User: The target is an acylphosphatase from Comamonadaceae: MDQRDETALQTRLVRVRGRVQGVGYRYACVQQARALGITGWVRNRADDSVEAMLQGNPIQLASMCQWMEHDVPAARVERIDVDEVRPPPPRLDRFEQRPSE

The starting binder is an antibody Fv: VH: EVQLVQSGAEVKKPGASVKVSCKASGYPFKAFWIHWVRQAPGQGLEWIGGILPVTGTTKYRQKFQGRVTMTADTSTSTVYMELSSLRSEDTAVYYCARPHLDVESFRLTNAFAVWGQGTLVTVSS VL: DVQVTQSPSSLSASVGDRVTITCRSSQSLLSVYGYDLLSWYLHKPGKAPQLLIYEASSRASGVPDRFSGSGSGTDFTLTISSLQPEDFATYYCMQYYKVPFTFGQGTKVEIK

Computed backbone of the complex, before any changes:
């Protein structure tokens, strides 16, 4: 059962589209990810999306993804795409904003 | 294994307040919304609001805005719902509930999969 | 607010009957991901509600396969293929497409 694997570390690459830039989205992601114990990064993309790499156990990641879709103040999310990254990159030691690309 | 256990029944007079607790176990408490739903006698189910414990963020149905306060204590894995200025129409069974987690995809949805046993609040003069 | 309306409000049935309950939404509940954000619950007096169906058609863990959900957009159906004694209860749909989450008024399934 996947519940026994809930402590296994995963990495997800997330792309969020809608009214998500210029509304404090990345700052909110940093605060929420740190509160949940997630490491990785978030950045703006040139196509007006927000992209994030999230590292944590499956439960932490499920909570973060739901929050990113539904619960970021002032954002209007129209779509979130979530992909597992395999092979996983090395675990980072923090969650931070990265330069826009 | 995943459980939500609520505080016992309450009898209150109009104008008083009630605070119902919901203690969670068996899952990472901080990471999941807890929602509150009530059912008045002879009525259907009504969503009141919810709280995300990790940040204390709340959402309330408009009709309860100003009368309901939800809080979370992460050290005891307990959520509280306080309803003030009670009226007789607030007589109801109050439930806490947690969103469904799809264990194959690890996706949360806002369907309510885990429920507390309910707390009867009776408001009578 | 999104409103959901159930039909019928009540019905009488016998063990073994096929039962259908409908839920109609005031707006589409279909997300951009192709999931209809509607759930079905069973509720008996003195007990907590029990999730039967999420995303219109997905059966929750432990729910017998005689329960099925169908429909998309605004029109949804819960079907009990062969009613059992423990299925006499009140059934609710709930939309979770947007806050505030709202329930249908309920459908009471009674023994004939």
């Amino acid at each position: 059962m996947d519940q026994r694997d809930e402590t296994a570390l995963q990495t997800r690459l997330v792309r969020v589209r809608g009214r998500v830039q210029g509304v404090g989205y990345r700052y909110a992601c940093v605060q929420q990810a740190r509160a949940l114990g997630i490491t990785g990064w978030v950045r703006n993309r040139a196509d007006d999306s927000v992209e994030a790499m999230l590292q944590g156990n499956p439960i932490q990641l499920a909570s973060m993804c739901q929050w990113m879709e539904h619960d970021v103040p002032a954002a209007r999310v129209e779509r979130i795409d979530v992909d597992e990254v395999r092979p996983p990159p090395p675990r980072l030691d923090r969650f931070e904003q990265r330069p826009s690309e | 294994e995943v459980q939500l256990v609520q505080s016992g029944a309450e009898v209150k007079k109009p104008g008083a307040s009630v605070k119902v607790s919901c203690k969670a176990s068996g899952y990472p408490f901080k990471a999941f919304w807890i929602h509150w739903v009530r059912q008045a006698p002879g009525q259907g189910l009504e969503w009141i609001g919810g709280i995300l414990p990790v940040t204390g963020t709340t959402k309330y149905r408009q009709k309860f805005q100003g009368r309901v306060t939800m809080t979370a204590d992460t050290s005891t894995s307990t959520v509280y719902m306080e309803l003030s200025s009670l009226r007789s129409e607030d007589t109801a069974v109050y439930y806490c509930a947690r969103p469904h987690l799809d264990v194959e995809s690890f996706r949360l949805t806002n369907a309510f999969a885990v429920w507390g046993q309910g707390t009867l609040v009776t408001v009578s003069s | 607010d999104v409103q959901v309306t159930q039909s019928p409000s009540s019905l009488s049935a016998s063990v073994g009957d096929r039962v259908t309950i409908t839920c109609r939404s005031s707006q589409s509940l279909l997300s951009v991901y192709g999931y209809d954000l509607l759930s079905w619950y069973l509720h008996k007096p003195g007990k907590a509600p029990q999730l039967l169906i999420y995303e219109a058609s997905s059966r929750a863990s432990g729910v017998p396969d005689r329960f099925s959900g169908s429909g998309s957009g605004t029109d949804f159906t819960l079907t009990i293929s062969s009613l059992q004694p423990e299925d006499f209860a009140t059934y609710y749909c709930m939309q979770y497409y947007k806050v505030p989450f709202t329930f249908g008024q309920g459908t009471k399934v009674e023994i004939k």

How does it sit on the target?

Expert: The structures and binding effects here are a prediction model's presumably reasonable guesses, not measurements. Numbering is sequential along each chain; binder residues carry VH or VL, and all others are the target's.

VH Pro28, VH Phe32 and VH Phe106 gather around Ile59. Along the same helix, the VH Ala31 backbone hydrogen-bonds to Ser63 and VH Asn110 to Gln66, while VH Trp33 and VH Lys59 hold Asp71. VH Val54 meets another helix, and VL Val32 and VL Tyr33 lie against Arg79. Each design modifies the best so far, the template.

User: What do VH Phe106Tyr and VH Leu108Ile do together?

Expert: In CDR-H3, the phenylalanine touches Pro58 and Ile59, and the leucine Ala62, Ser63 and Gln66. Predicted affinity is much higher, and this becomes the template. Both sets of contacts persist, tyrosine adds Arg4 and Glu6, and VH Leu101 meets Ile59. Broader packing may explain the gain, though neither change is isolated.

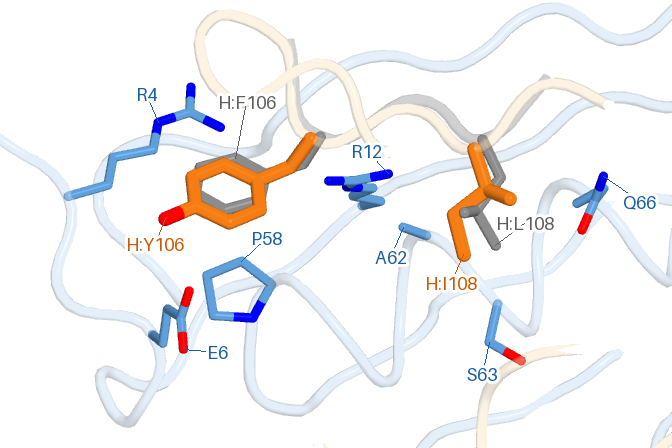
VH Phe106Tyr and VH Leu108Ile, old side chains gray and new orange, with target residues including Arg4, Glu6 and Ser63 in blue. Throughout, dashed lines are the polar contacts of just the one model drawn; the text counts only contacts that most of the models share.

User: And VH Ala31Ile with VH Val54Thr?

Expert: The alanine's backbone bonds to Ser63, and the valine rests on Ala35 and Leu36. The pair is expected to hurt badly. No reliable pose emerges, so crowding by isoleucine or lost hydrophobic packing with threonine are only guesses.

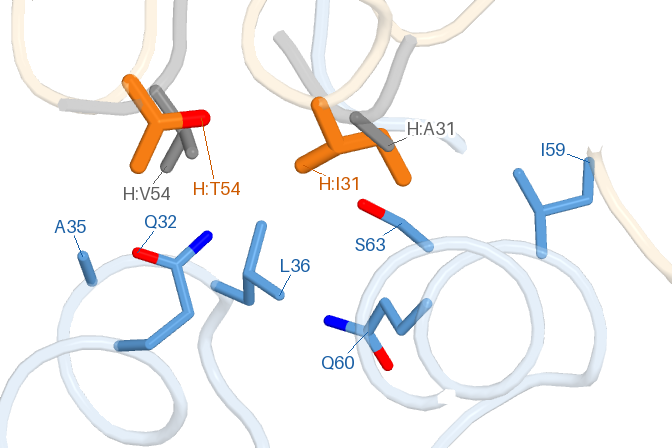
VH Ala31Ile and VH Val54Thr, with Ala35, Leu36 and Ser63.

User: What about VL Tyr33Ser?

Expert: This CDR-L1 tyrosine lies against Glu69, Arg79 and Ile80, hydrogen-bonding to Glu69 and the Ile80 backbone. The calculation favors serine, which joins the template. It keeps only the Glu69 bond, but VL Val32 gains Glu69 and Glu78. A smaller side chain probably lets the loop settle closer.

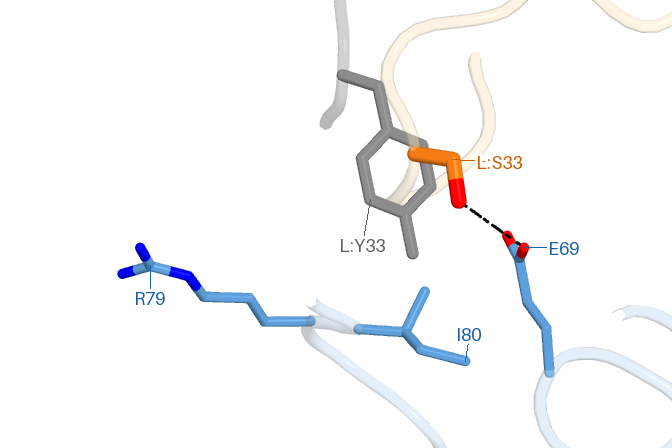
VL Tyr33Ser, with Glu69, Arg79 and Ile80.

User: How does VH Ile108Val fare?

Expert: The isoleucine covers Ala62 and Ser63. Shortening it is predicted to be very damaging. The model cannot place this binder with confidence; perhaps valine, one carbon smaller, leaves a gap against the helix.

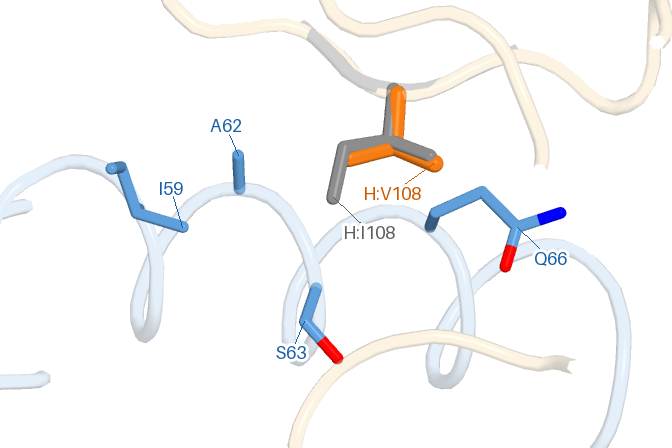
VH Ile108Val, with Ala62, Ser63 and Gln66.

User: Suppose VH Thr55Gln comes with VL Ser33Glu?

Expert: The threonine grazes Gln32 and Ala35, while the serine bonds to Glu69. Predicted affinity is lower. Glutamine hydrogen-bonds to Gln32 and touches Ala35, but glutamate brings a negative charge beside Glu69, which VL Val32 no longer contacts. Repulsion plausibly outweighs the new bond.

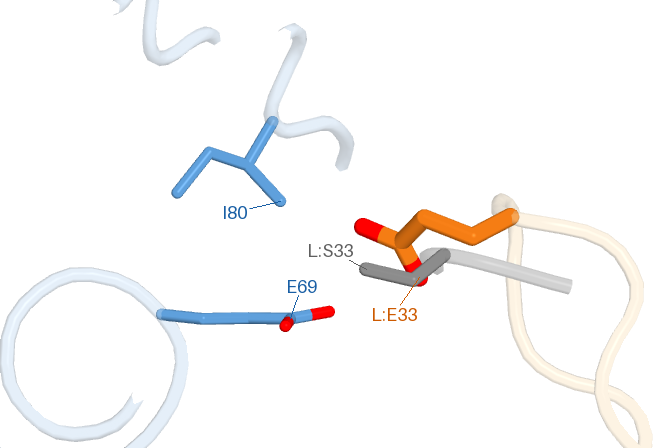
VL Ser33Glu, with Glu69 and Ile80.

User: What happens with VH Pro28Gln?

Expert: This CDR-H1 proline leans on Ile59. The change is expected to help and is carried forward. Glutamine retains that contact and hydrogen-bonds to Asn57. The benefit could come from that bond, or simply from a polar, less rigid residue.

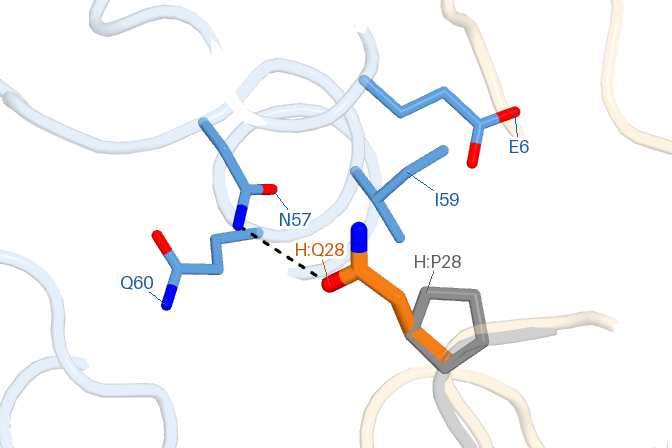
VH Pro28Gln, with Asn57 and Ile59.

User: How about VH Gln28Val, VH Glu104Ser and VL Ser33Arg?

Expert: The glutamine engages Asn57 and Ile59, the glutamate brushes Gln3, and the serine bonds to Glu69. The calculation disfavors this design. Valine keeps only Ile59, VH Ser104 has no stable partner, and arginine touches Glu69, Ile80 and Val82 without hydrogen-bonding. Lost polar interactions may matter, but the changes cannot be separated.

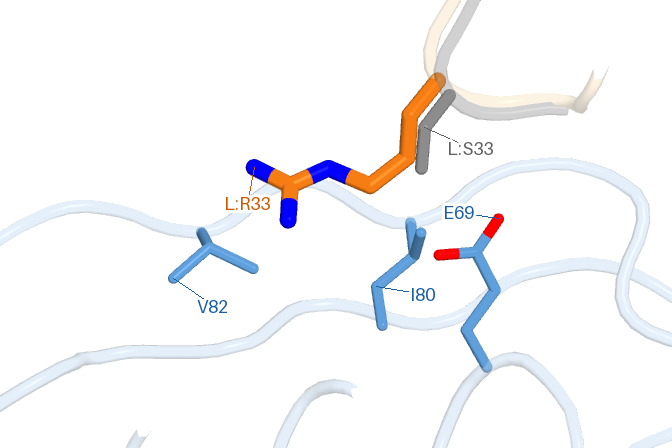
VL Ser33Arg, with Glu69, Ile80 and Val82.

User: And VH Tyr106His?

Expert: The tyrosine lies on Glu6, Pro58 and Ile59, with a backbone hydrogen bond to Arg12. By the model, this design is far less likely to bind. The pose shifts and histidine finds no lasting contact, suggesting that this patch needs a larger, more hydrophobic ring.

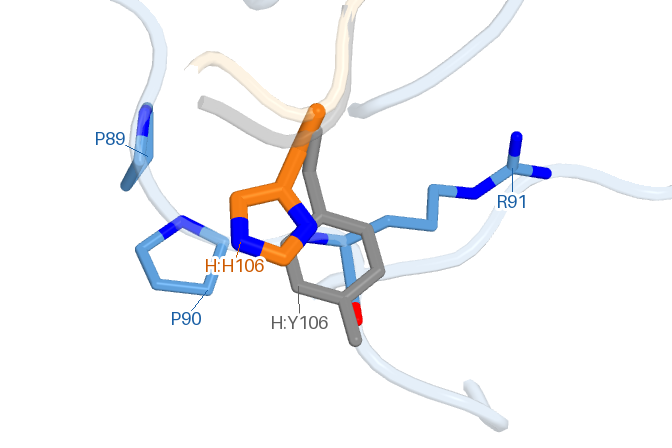
VH Tyr106His, the old binder laid onto the new pose, with Pro89, Pro90 and Arg91.

User: What of VH Ser105Gly, VH Tyr106Pro and VL Ser33Arg?

Expert: VH Ser105 skims Arg12, the tyrosine spans Glu6, Pro58 and Ile59, and VL Ser33 bonds to Glu69. Predicted affinity is much lower. Glycine still skims Arg12, proline keeps Pro58 and the backbone bond to Arg12, and arginine rests on Glu69 and Ile80. Losing the ring's coverage is one likely contributor.

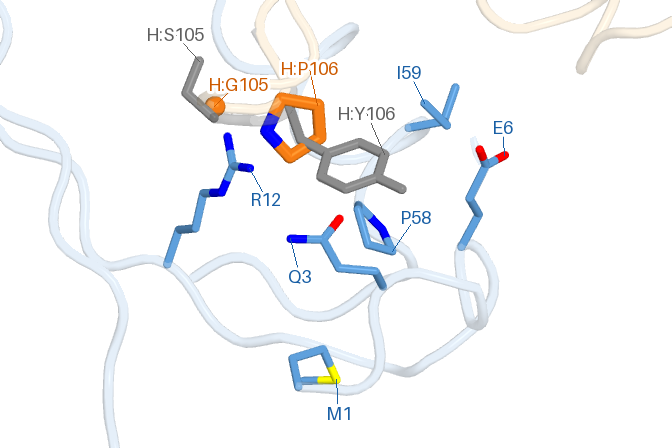
VH Tyr106Pro and VH Ser105Gly, with Arg12, Pro58 and Ile59.

User: What does VH Gln28Asp do?

Expert: The glutamine bonds to Asn57 and touches Ile59. Aspartate is predicted to be tolerated, with no gain, so glutamine stays. The new side chain loses the bond and hardly reaches Ile59, which suggests that polarity or replacing proline matters more than bonding to Asn57.

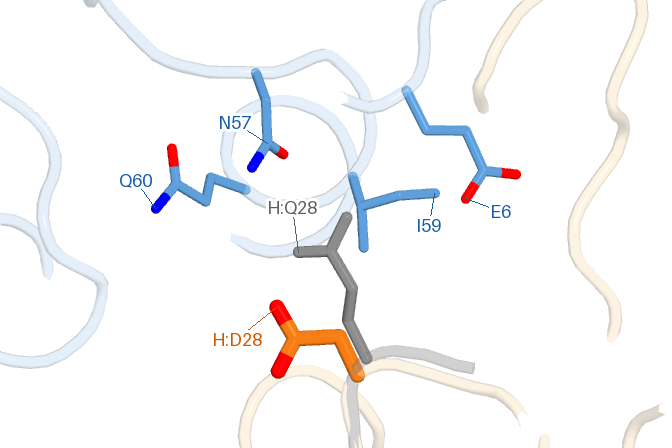
VH Gln28Asp, with Asn57 and Ile59.

User: And VL Val32Met with VL Ser33Tyr?

Expert: The valine nestles among Glu69, Val77, Glu78 and Arg79, beside the serine's bond to Glu69. The calculation strongly disfavors the pair. Methionine keeps only Glu78 and Arg79, and tyrosine touches Glu69 and Ile80 without that bond. The added bulk probably spoils the loop's fit.

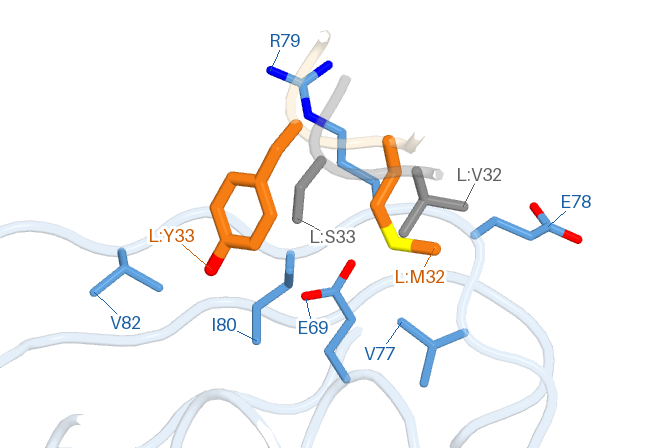
VL Val32Met and VL Ser33Tyr, with Glu69, Glu78, Arg79 and Ile80.

User: How does VL Val32His do alone?

Expert: Here too the valine starts against Glu69 and Val77 through Arg79. Histidine is expected to hurt. It reaches only Glu78, so a flat, polar ring seems to fit less well than a compact branched group.

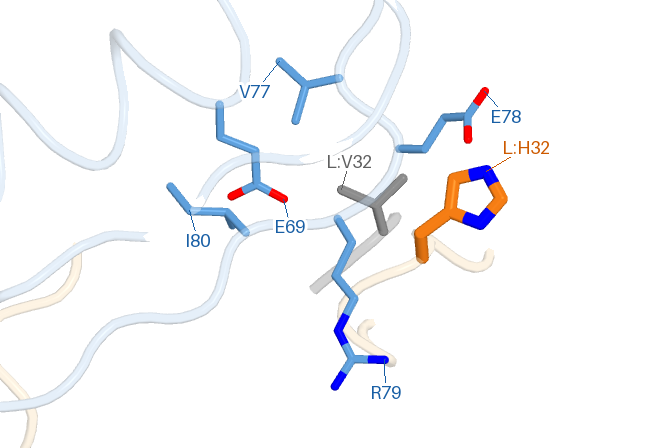
VL Val32His, with Glu69, Val77, Glu78 and Arg79.

User: What about VH Ile108Thr with VL Ser33Ile?

Expert: The isoleucine sits on Ala62, Ser63 and Gln66, and the serine bonds to Glu69. Together the changes are predicted to be severely damaging. There is no dependable pose to explain why, though threonine offers less hydrophobic surface and an isoleucine side chain cannot hydrogen-bond.

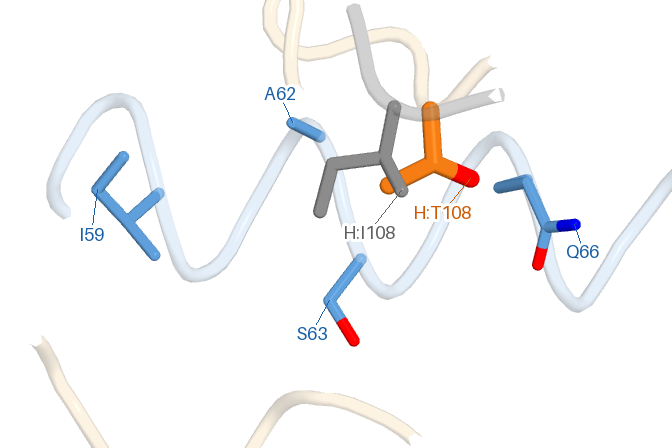
VH Ile108Thr, laid onto the earlier design's pose, with Ala62, Ser63 and Gln66.

User: How do VH Thr55Met, VH Glu104Lys and VH Tyr106Trp fare?

Expert: The threonine only brushes Gln32 and Ala35, and the glutamate Gln3, while the tyrosine covers Glu6, Pro58 and Ile59. Predicted affinity is higher, and all three enter the template. Methionine lies against Gln31 and Ala35, lysine has no steady partner, and tryptophan adds Arg4 and Asp5 to the tyrosine's contacts. VH Trp33 also gains packing against Asp71. The greater reach of methionine, tryptophan or both is the likely reason.

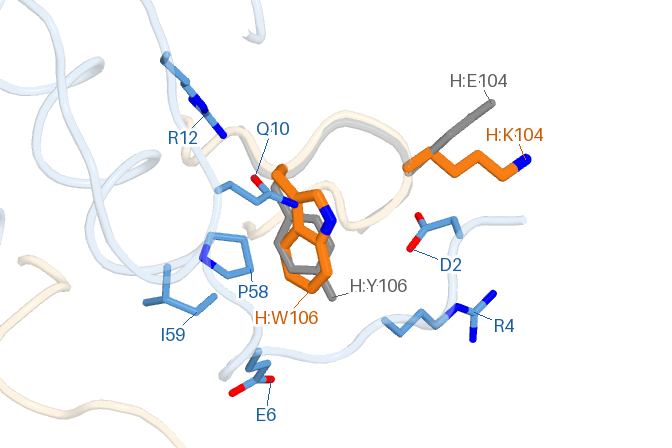
VH Tyr106Trp and VH Glu104Lys, with Arg4, Glu6, Pro58 and Ile59.

User: And VH Trp33Pro?

Expert: This tryptophan rests against Asp71 and hydrogen-bonds to it. Predicted affinity is about the same, and the template stands. Proline makes no consistent contact, while VH Met55 picks up Gln32. The contacts do not clearly explain why the loss costs so little.

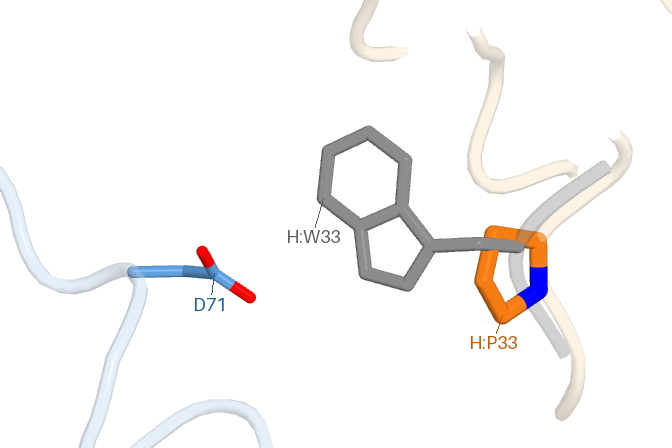
VH Trp33Pro, with Asp71.

User: What happens with VH Leu101Trp?

Expert: The leucine touches Ile59. The calculation is indifferent, so leucine remains. Tryptophan bonds to Glu6 and contacts Pro58, Ile59 and Ala62, and the VH Ile108 backbone bonds to Gln66. However, VH Trp106 loses Glu6 and Ile59, so the two rings apparently compete for one surface.

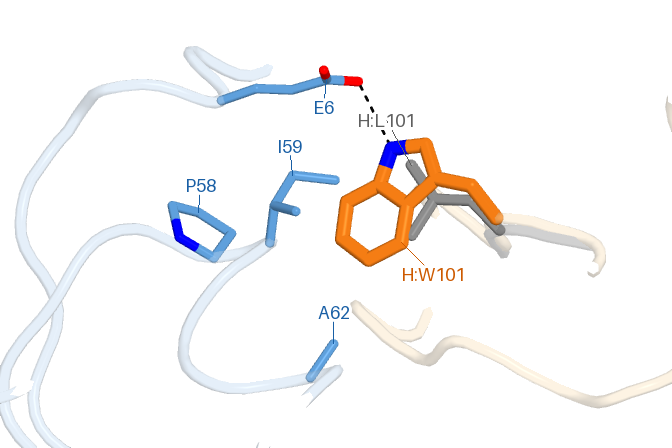
VH Leu101Trp, with Glu6, Pro58, Ile59 and Ala62.

User: What about VH Phe32Arg with VL Ser33Met?

Expert: The phenylalanine presses on Ile59, and the serine bonds to Glu69. The model finds this design much less likely to bind. Arginine scarcely meets Ile59 and methionine touches only Ile80, although VH Lys30 gains a bond to the Ala35 backbone. Either the lost hydrophobic cover or the lost Glu69 bond could be responsible.

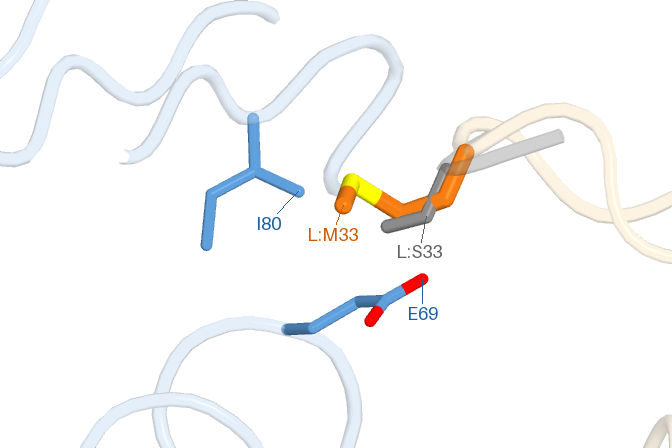
VL Ser33Met, with Glu69 and Ile80.

User: And VH Lys104Glu?

Expert: The lysine has no stable target contact. Reversing its charge is expected to make little difference, and lysine stays. Glutamate finds no partner either, so the earlier three-change gain probably comes from VH Met55, VH Trp106 or both.

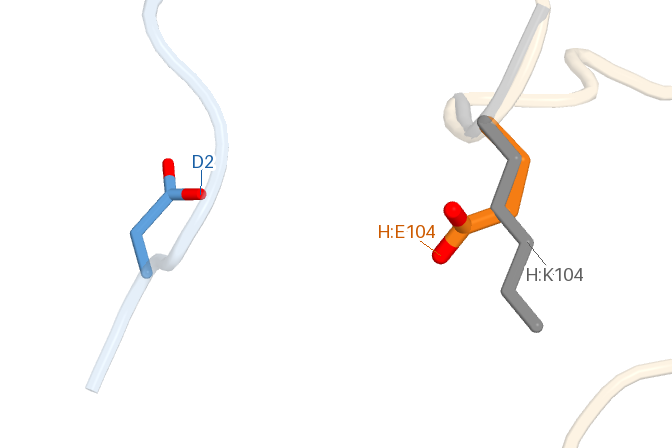
VH Lys104Glu, with Asp2.

User: Which design is best overall?

Expert: The one carrying VH Pro28Gln, VH Thr55Met, VH Glu104Lys, VH Phe106Trp, VH Leu108Ile and VL Tyr33Ser. Its predicted affinity is far above the start's, and its interface is confidently modelled.

Its sequence is: VH: EVQLVQSGAEVKKPGASVKVSCKASGYQFKAFWIHWVRQAPGQGLEWIGGILPVMGTTKYRQKFQGRVTMTADTSTSTVYMELSSLRSEDTAVYYCARPHLDVKSWRITNAFAVWGQGTLVTVSS VL: DVQVTQSPSSLSASVGDRVTITCRSSQSLLSVSGYDLLSWYLHKPGKAPQLLIYEASSRASGVPDRFSGSGSGTDFTLTISSLQPEDFATYYCMQYYKVPFTFGQGTKVEIK

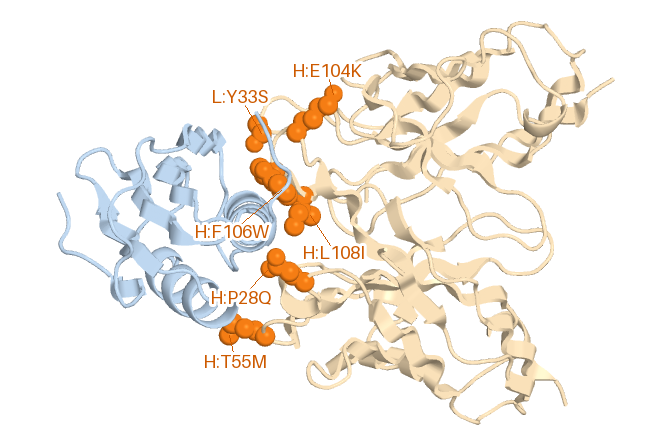
The final complex, target pale blue and binder pale orange, with side chains that differ from the start as orange spheres.

User: What does this target want from a binder?

Expert: The predictions favor hydrophobic cover along the helix from Pro58 to Ser63: a large aromatic at VH 106, isoleucine at VH 108 and probably phenylalanine at VH 32. Near Glu69 they favor compact valine at VL 32 and a small hydrogen-bond donor at VL 33. A polar residue suits VH 28, and methionine may suit VH 55. VH Ala31 and VH Val54 seem worth keeping, though they are only changed together. VH 33, VH 101 and VH 104 tolerate the alternatives tried.

The predictions argue against histidine at VH 106, shrinking VH 108, and bulky or charged side chains in the VL loop facing Glu69.